Engineer: The target is the RAP domain-containing protein from Emiliania huxleyi.

Target sequence: MQDTQVTISEFQRSVAVALAAVQHGFEEEHLEPRTGYSIDLALPSSRVAVEVDGPSHFLLPDGRGVRKPNGSTLLKRRLLAAAGWRVISVPFYEWDGFATAKERQTYLQGAVAPLLG

Starting minibinder: GKSEPEELLEYFKNNPEELRDTFREIIDNYVRARKKQGSKKSKKELKEDAIEEAKELLRIVFGKNASEIIEMLEDFAEKYLKQ

Co-folded model of the target and the binder:
Amino acid sequence: MQDTQVTISEFQRSVAVALAAVQHGFEEEHLEPRTGYSIDLALPSSRVAVEVDGPSHFLLPDGRGVRKPNGSTLLKRRLLAAAGWRVISVPFYEWDGFATAKERQTYLQGAVAPLLG
Amino acid sequence: GKSEPEELLEYFKNNPEELRDTFREIIDNYVRARKKQGSKKSKKELKEDAIEEAKELLRIVFGKNASEIIEMLEDFAEKYLKQ
């Protein structure tokens, strides 16, 4: 069993706090009815999924430090897309690189706002 | 070059345990969600529903080349439902 009890990690919590500053009405740990996946941060009315991707979602970095999502993570994104969601990934290595709350908020607003229509 | 669905299929052919874990996660999460929402169906019936929904989504993701990954799901499901 890869998924256990729904638990908000420090990483997911920090993304949720930043998202709350720029978006209204998102849902945490949204159970998606067609796929069975739990979406970390969902905007159900717009069908936007914000996935908070920690280290376990990626293969080991290649010689240039590039991290690729593992197969299970890519499949999840594709299955959610097939179910009608637009999926945004927030990878830990990008999130950890932001120095301020404003940088984090700007990042999320730039990724999410175009998808809200 | 290969499309991402073709690369995914190749990946899972080389990593079958990861695919099985993914299928288990999808099925178990579906069952959990329906039970939380008050479904009166048995766990077995919900697992069967989850498998059929997963097949439909896999057809969308993999297109006309979905038969191999659907067969892999069916093989997993046969063993999984016996447990």

Analyst: All structures and binding outcomes here are computed, not measured.

Engineer: Is the D21Q/E56I variant predicted to bind worse than the starting design?

Analyst: No, about equally, so the start remains the incumbent. Binder position 21 has no steady contact either way, and position 56 only grazes target R34, whether charged or hydrophobic.

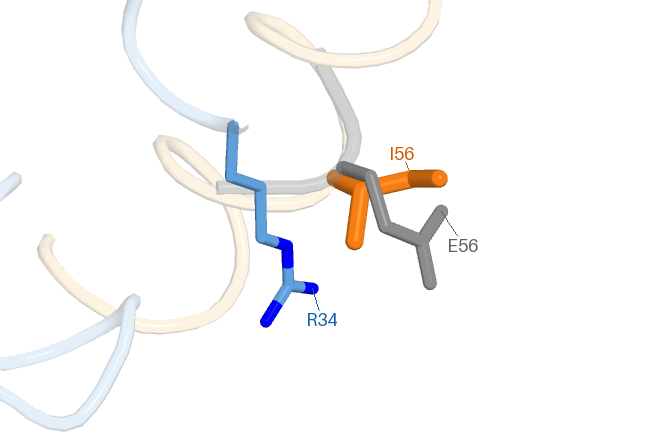
E56I beside target R34, with the old side chain gray, the new one orange and the target blue. Only one of the repeated predictions is pictured each time, with dashes for its possible hydrogen bonds; the description keeps to bonds found in a majority of the models.

Engineer: E18R/L58W would impair predicted recognition. True?

Analyst: Not true; it holds steady, and the incumbent stays. Binder R18 loses glutamate's hydrogen bonds to target S72, while the larger W58 rests against target L75 and L79, which leucine hardly reached. Loss and gain may cancel.

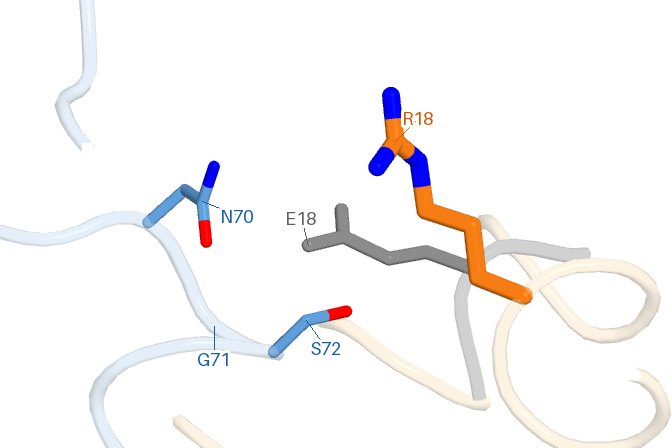
E18R near target N70, G71 and S72.

Engineer: Is E4D/D28V/A33V modelled as affinity-enhancing, affinity-reducing or neutral?

Analyst: Neutral, and it is not kept. The shorter binder D4 loses the salt bridge to target R78. Binder V33 touches target P33 as well as L31, and position 28 stays out of the interface.

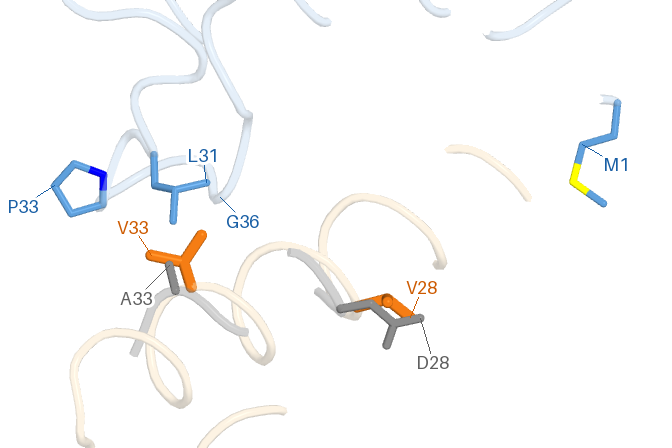
A33V and D28V with target L31, P33 and G36.

Engineer: Which is predicted to bind more tightly, N29Y/E53F or the incumbent?

Analyst: The incumbent, by far. There, binder N29 lies against target G36, and binder E53 forms a salt bridge with target R34, which phenylalanine cannot do. The variant has no reliable placement, so its contacts are unknown.

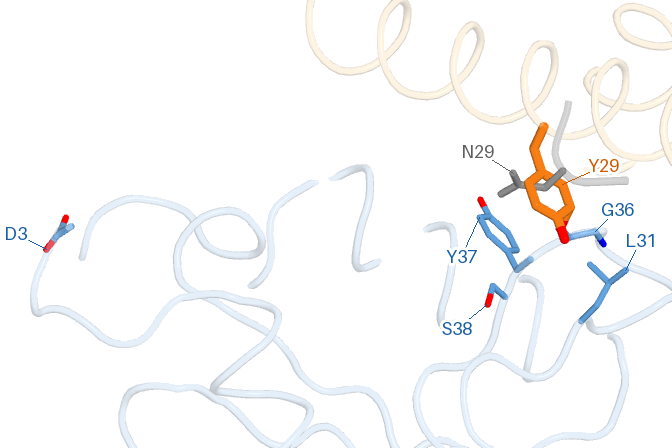
N29Y near target L31, G36 and Y37.

Engineer: Will the target be bound less tightly after E25A/L57V/F62V?

Analyst: Yes, far less, by prediction. Binder E25 only brushes target Y37, but binder L57 nestles among target R34, T35, A82 and A83, and binder F62 meets target L75. Smaller valines may leave gaps there, though the variant's pose is too uncertain to tell.

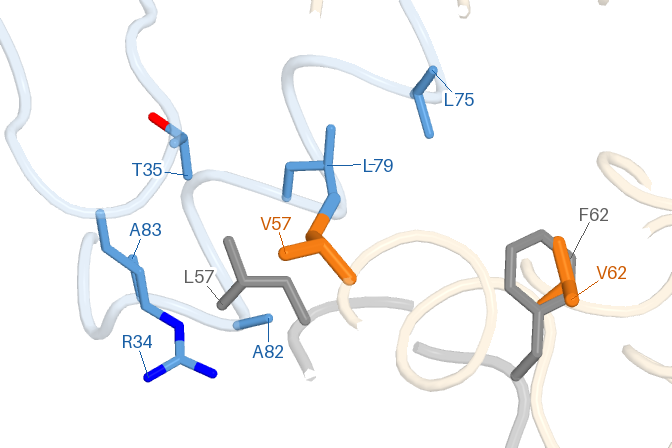
L57V and F62V with target R34, T35, L75, A82 and A83.

Engineer: Is N29P/R34L/L57S a worse predicted binder than the incumbent?

Analyst: Yes, far worse, with no dependable pose. Leucine cannot reproduce binder R34's hydrogen bond to the backbone of target P33, serine lacks binder L57's hydrophobic bulk, and proline may distort helix 2. Any of these could contribute.

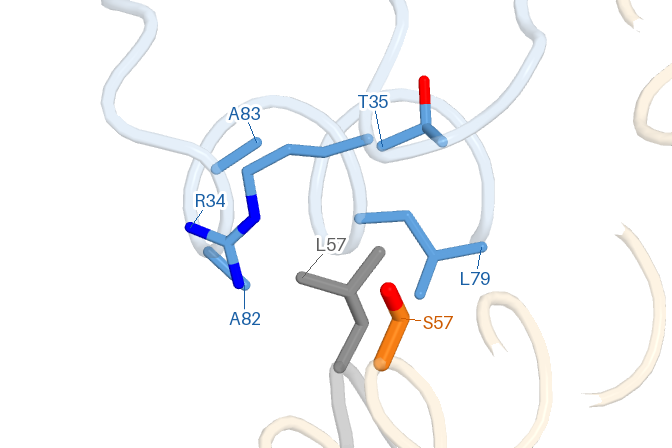
L57S among target R34, T35, L79, A82 and A83.

Engineer: D28E/E53F would impair recognition. True?

Analyst: True, the predicted loss is large, and again the binder cannot be placed reliably. Binder D28 has no steady contact to lose, and both E53F variants fare badly, which points to the salt bridge with target R34.

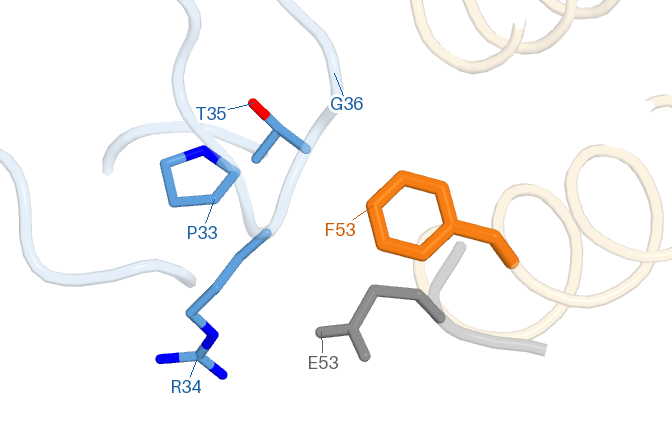
E53F beside target P33, R34 and T35.

Engineer: How would you classify A33M/R34L for predicted affinity?

Analyst: Affinity-reducing. Binder position 33 shifts from target L31 to P33, while binder L34 loses arginine's hydrogen bond and packing with that proline. Binder E53 and L57 also lose some packing, suggesting that the disturbance reaches helix 3.

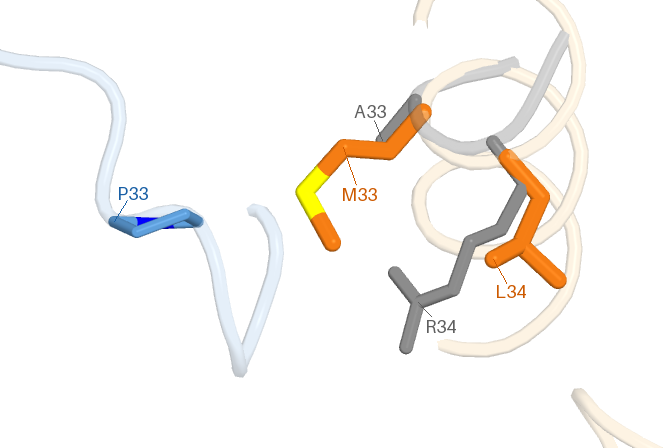
A33M and R34L near target P33, with the old binder laid onto the new pose.

Engineer: Between L8M/F12D/L58I and the incumbent, which has tighter modelled binding?

Analyst: The incumbent, by a wide margin. Binder M8 trades target G71 for R78, and position 58 remains marginal. Binder D12 loses phenylalanine's contacts with target G71 and L75. A short, charged side chain probably suits that nonpolar patch poorly, though this trial does not isolate it.

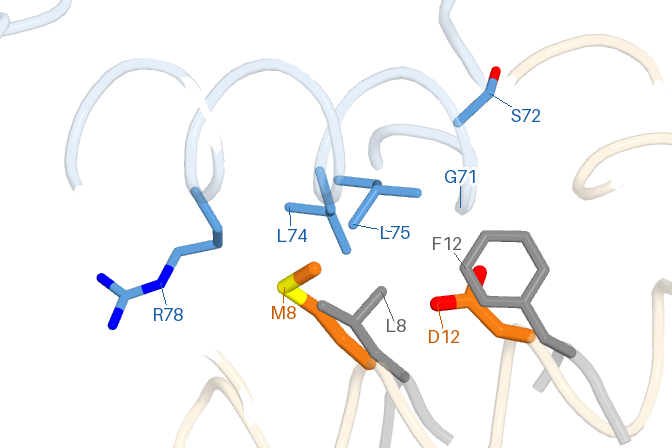
L8M and F12D with target G71, L74, L75 and R78.

Engineer: Is the target expected to be held less tightly after P5A/E25K/K79E?

Analyst: No, more tightly, and this becomes the incumbent. Binder positions 4 and 5 stop packing against target R78, although E4 keeps its salt bridge. Position 25 skims target G36 instead of Y37, binder A33 gains target P33, and binder position 79 has no steady contact. These contacts do not explain the gain; alanine might favor helix 1 more than proline does.

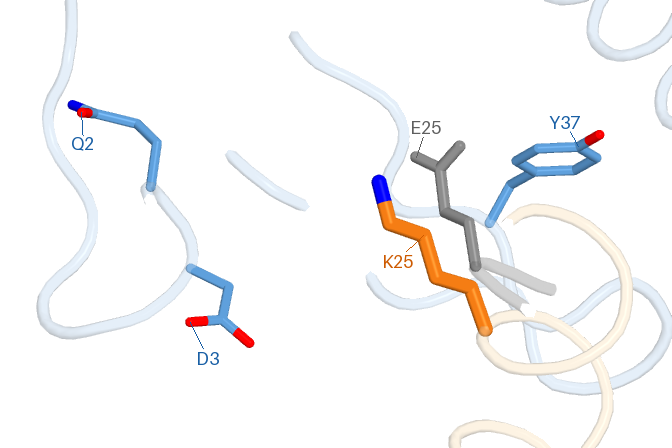
E25K near target Q2, D3 and Y37.

Engineer: Does F12Y/L19F bind worse than this new incumbent?

Analyst: No, it is predicted to be equivalent and is not adopted. Binder Y12 keeps target L75 but loses G71 and S72, and binder F19 loses leucine's faint contact. Binder F23 now reaches target L75, perhaps compensating.

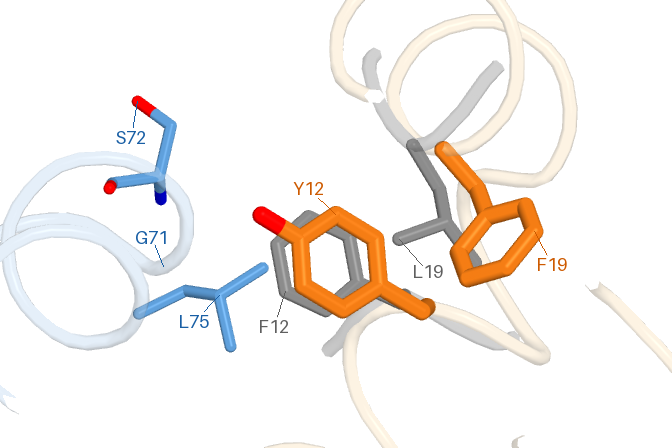
F12Y and L19F with target G71, S72 and L75.

Engineer: E4F/F12V/V61D would impair modelled recognition. True?

Analyst: True, severely. Binder F4 packs against target R78 without a salt bridge, while binder D61 gains one there but loses target L79. Binder V12 loses the ring's contacts altogether. The new charge pair apparently cannot make up for these losses.

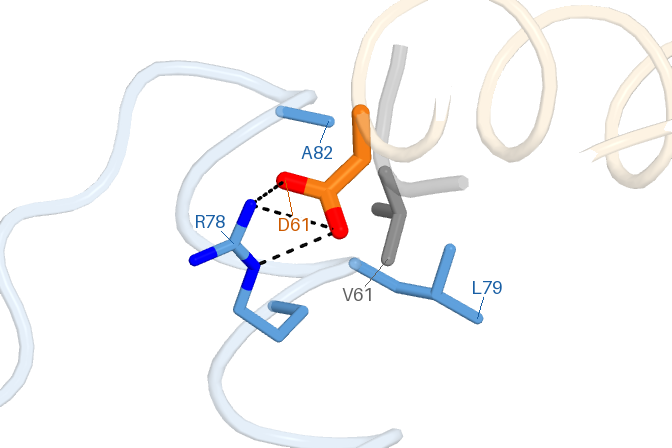
V61D beside target R78, L79 and A82.

Engineer: Does L8F/E18Q/A33I enhance computed affinity, reduce it or leave it alone?

Analyst: It reduces it. Binder F8 exchanges target G71 for R78, as methionine did, and binder Q18 loses the hydrogen bond to target S72. Binder I33 keeps alanine's partners. Since the E18R variant tolerated losing that bond, position 8 is a plausible but unproven cause.

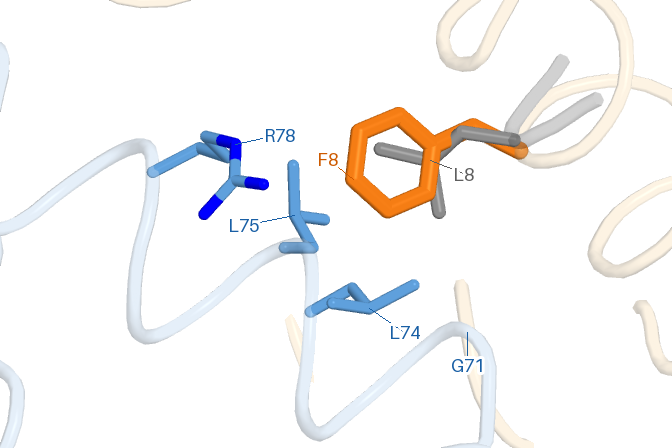
L8F among target G71, L74, L75 and R78.

Engineer: Compare E4D/E53Q with the incumbent: which is predicted to bind more tightly?

Analyst: The incumbent. Binder D4 retains the salt bridge to target R78 but no longer reaches target L74. Binder Q53, similar in size to glutamate but uncharged, loses the bridge to target R34, suggesting that charge matters there.

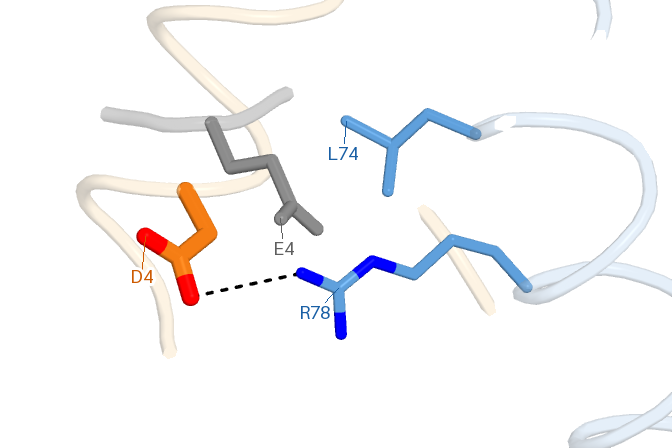
E4D with target L74 and R78.

Engineer: Will binding be weaker after F12Y/E53K?

Analyst: Yes, much weaker in the prediction. Binder Y12 hydrogen-bonds to the backbone of target G71 and S72, while binder E18 loses its bond to that serine. Binder K53 replaces attraction to target R34 with a like charge. F12Y was tolerated earlier, so repulsion is the likelier cause.

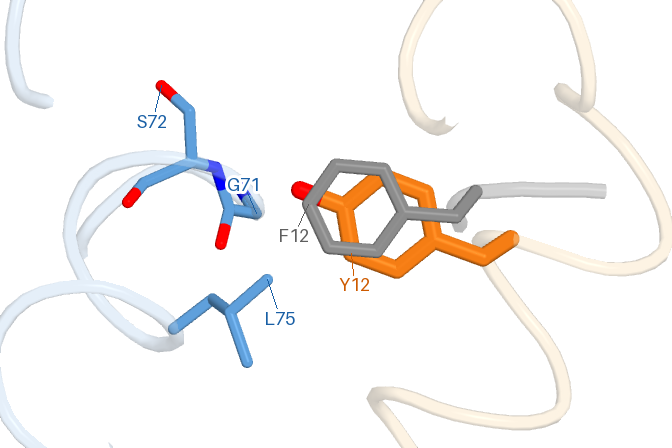
F12Y near target G71, S72 and L75.

Engineer: Is N29G/R34H predicted to bind worse than the incumbent?

Analyst: No, better, and it becomes the incumbent. Binder G29 gives up close packing and a hydrogen bond to the backbone of target G36. Binder H34 lies against target P33 instead of hydrogen-bonding to it. Elsewhere, binder Y11 gains target N70, binder K25 gains target Y37, and binder T22 bonds to target S72. The helices may settle better, but neither mutation can be credited alone.

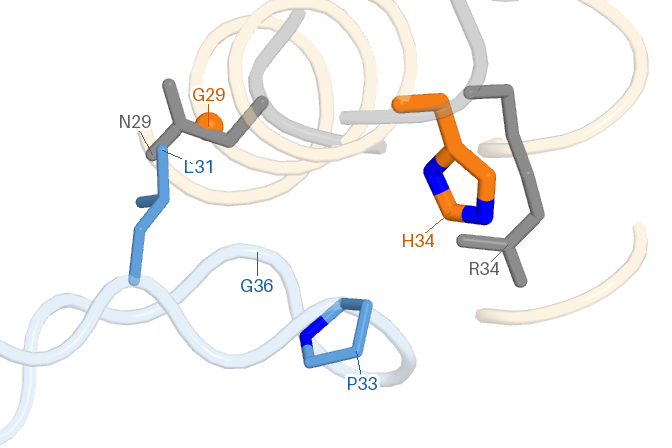
N29G and R34H with target L31, P33 and G36.

Engineer: Is E4Y/Q37W enhancing, reducing or neutral for predicted affinity?

Analyst: Neutral, so it is left behind. Binder Y4 replaces the salt bridge to target R78 with packing and adds a hydrogen bond to the backbone of target L74, apparently an even exchange. Binder W37, like glutamine, only skirts the target.

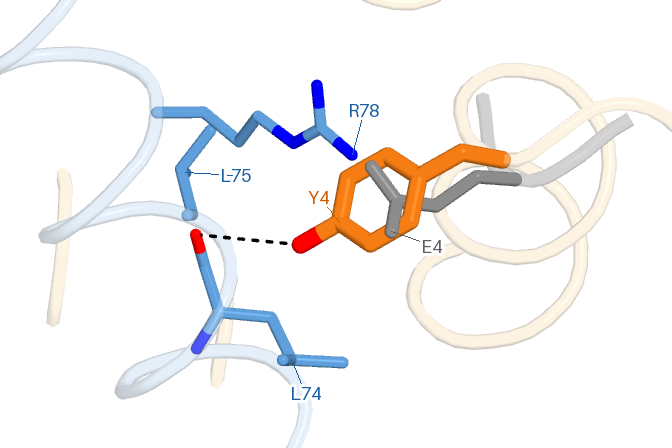
E4Y beside target L74, L75 and R78.

Engineer: Which is expected to bind more tightly, Y11K/T22I or the incumbent?

Analyst: Neither; they look equivalent, and the incumbent stays. Binder K11 loses tyrosine's packing on target L59, N70 and G71, along with a hydrogen bond. Binder I22 swaps its bond to target S72 for packing there and on target L75. That, with binder Y30 newly meeting target P33 and R34, may offset the loss.

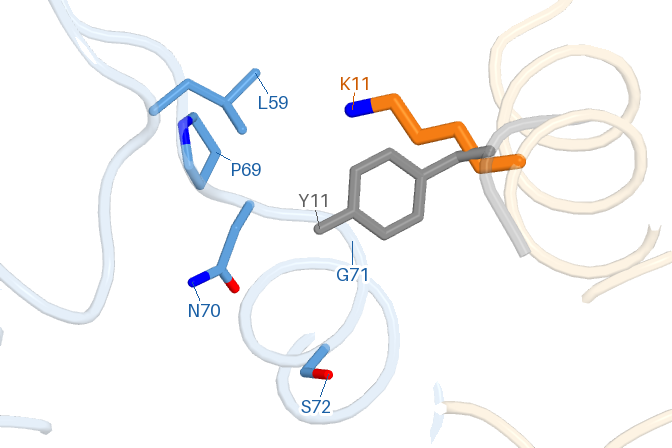
Y11K near target L59, N70 and G71.

Engineer: Which design is best overall?

Analyst: The one carrying P5A/E25K/K79E and N29G/R34H. It has a confidently modelled interface and is predicted to bind far better than the start.

Final sequence: GKSEAEELLEYFKNNPEELRDTFRKIIDGYVRAHKKQGSKKSKKELKEDAIEEAKELLRIVFGKNASEIIEMLEDFAEEYLKQ

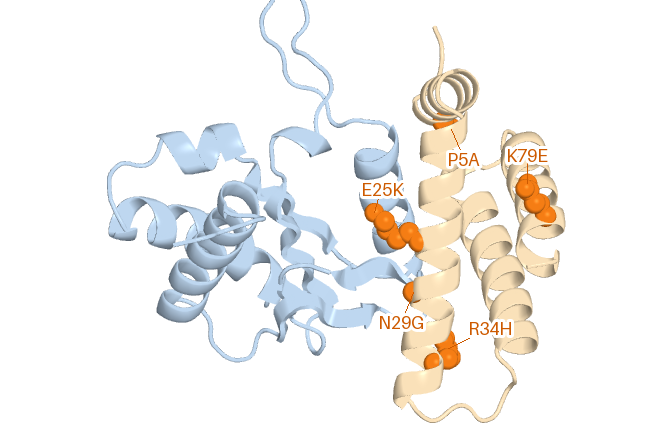
The final complex, with the target pale blue, the binder pale orange and side chains that differ from the start as orange spheres.

Engineer: What does this target want from a binder?

Analyst: The predictions most clearly favor glutamate at binder position 53, facing target R34. They also favor hydrophobic cover over the target's stretch from G71 to A83: leucines at binder positions 8 and 57, an aromatic ring at 12, and I60, V61 and F62 alongside. Mutations came in groups, so these assignments are inferences, and binder I60 was never varied.

In the best design, binder E18 and T22 hydrogen-bond to target S72, binder K25 and I26 meet target Y37, and small residues at 29 and 33 accompany histidine at 34 near target P33. Binder positions 4, 11, 18 and 22 can change when other contacts appear. The predictions argue against neutral or positive residues at 53, small ones at 12 or 57, leucine at 34, and trading nonpolar packing for charge at 61.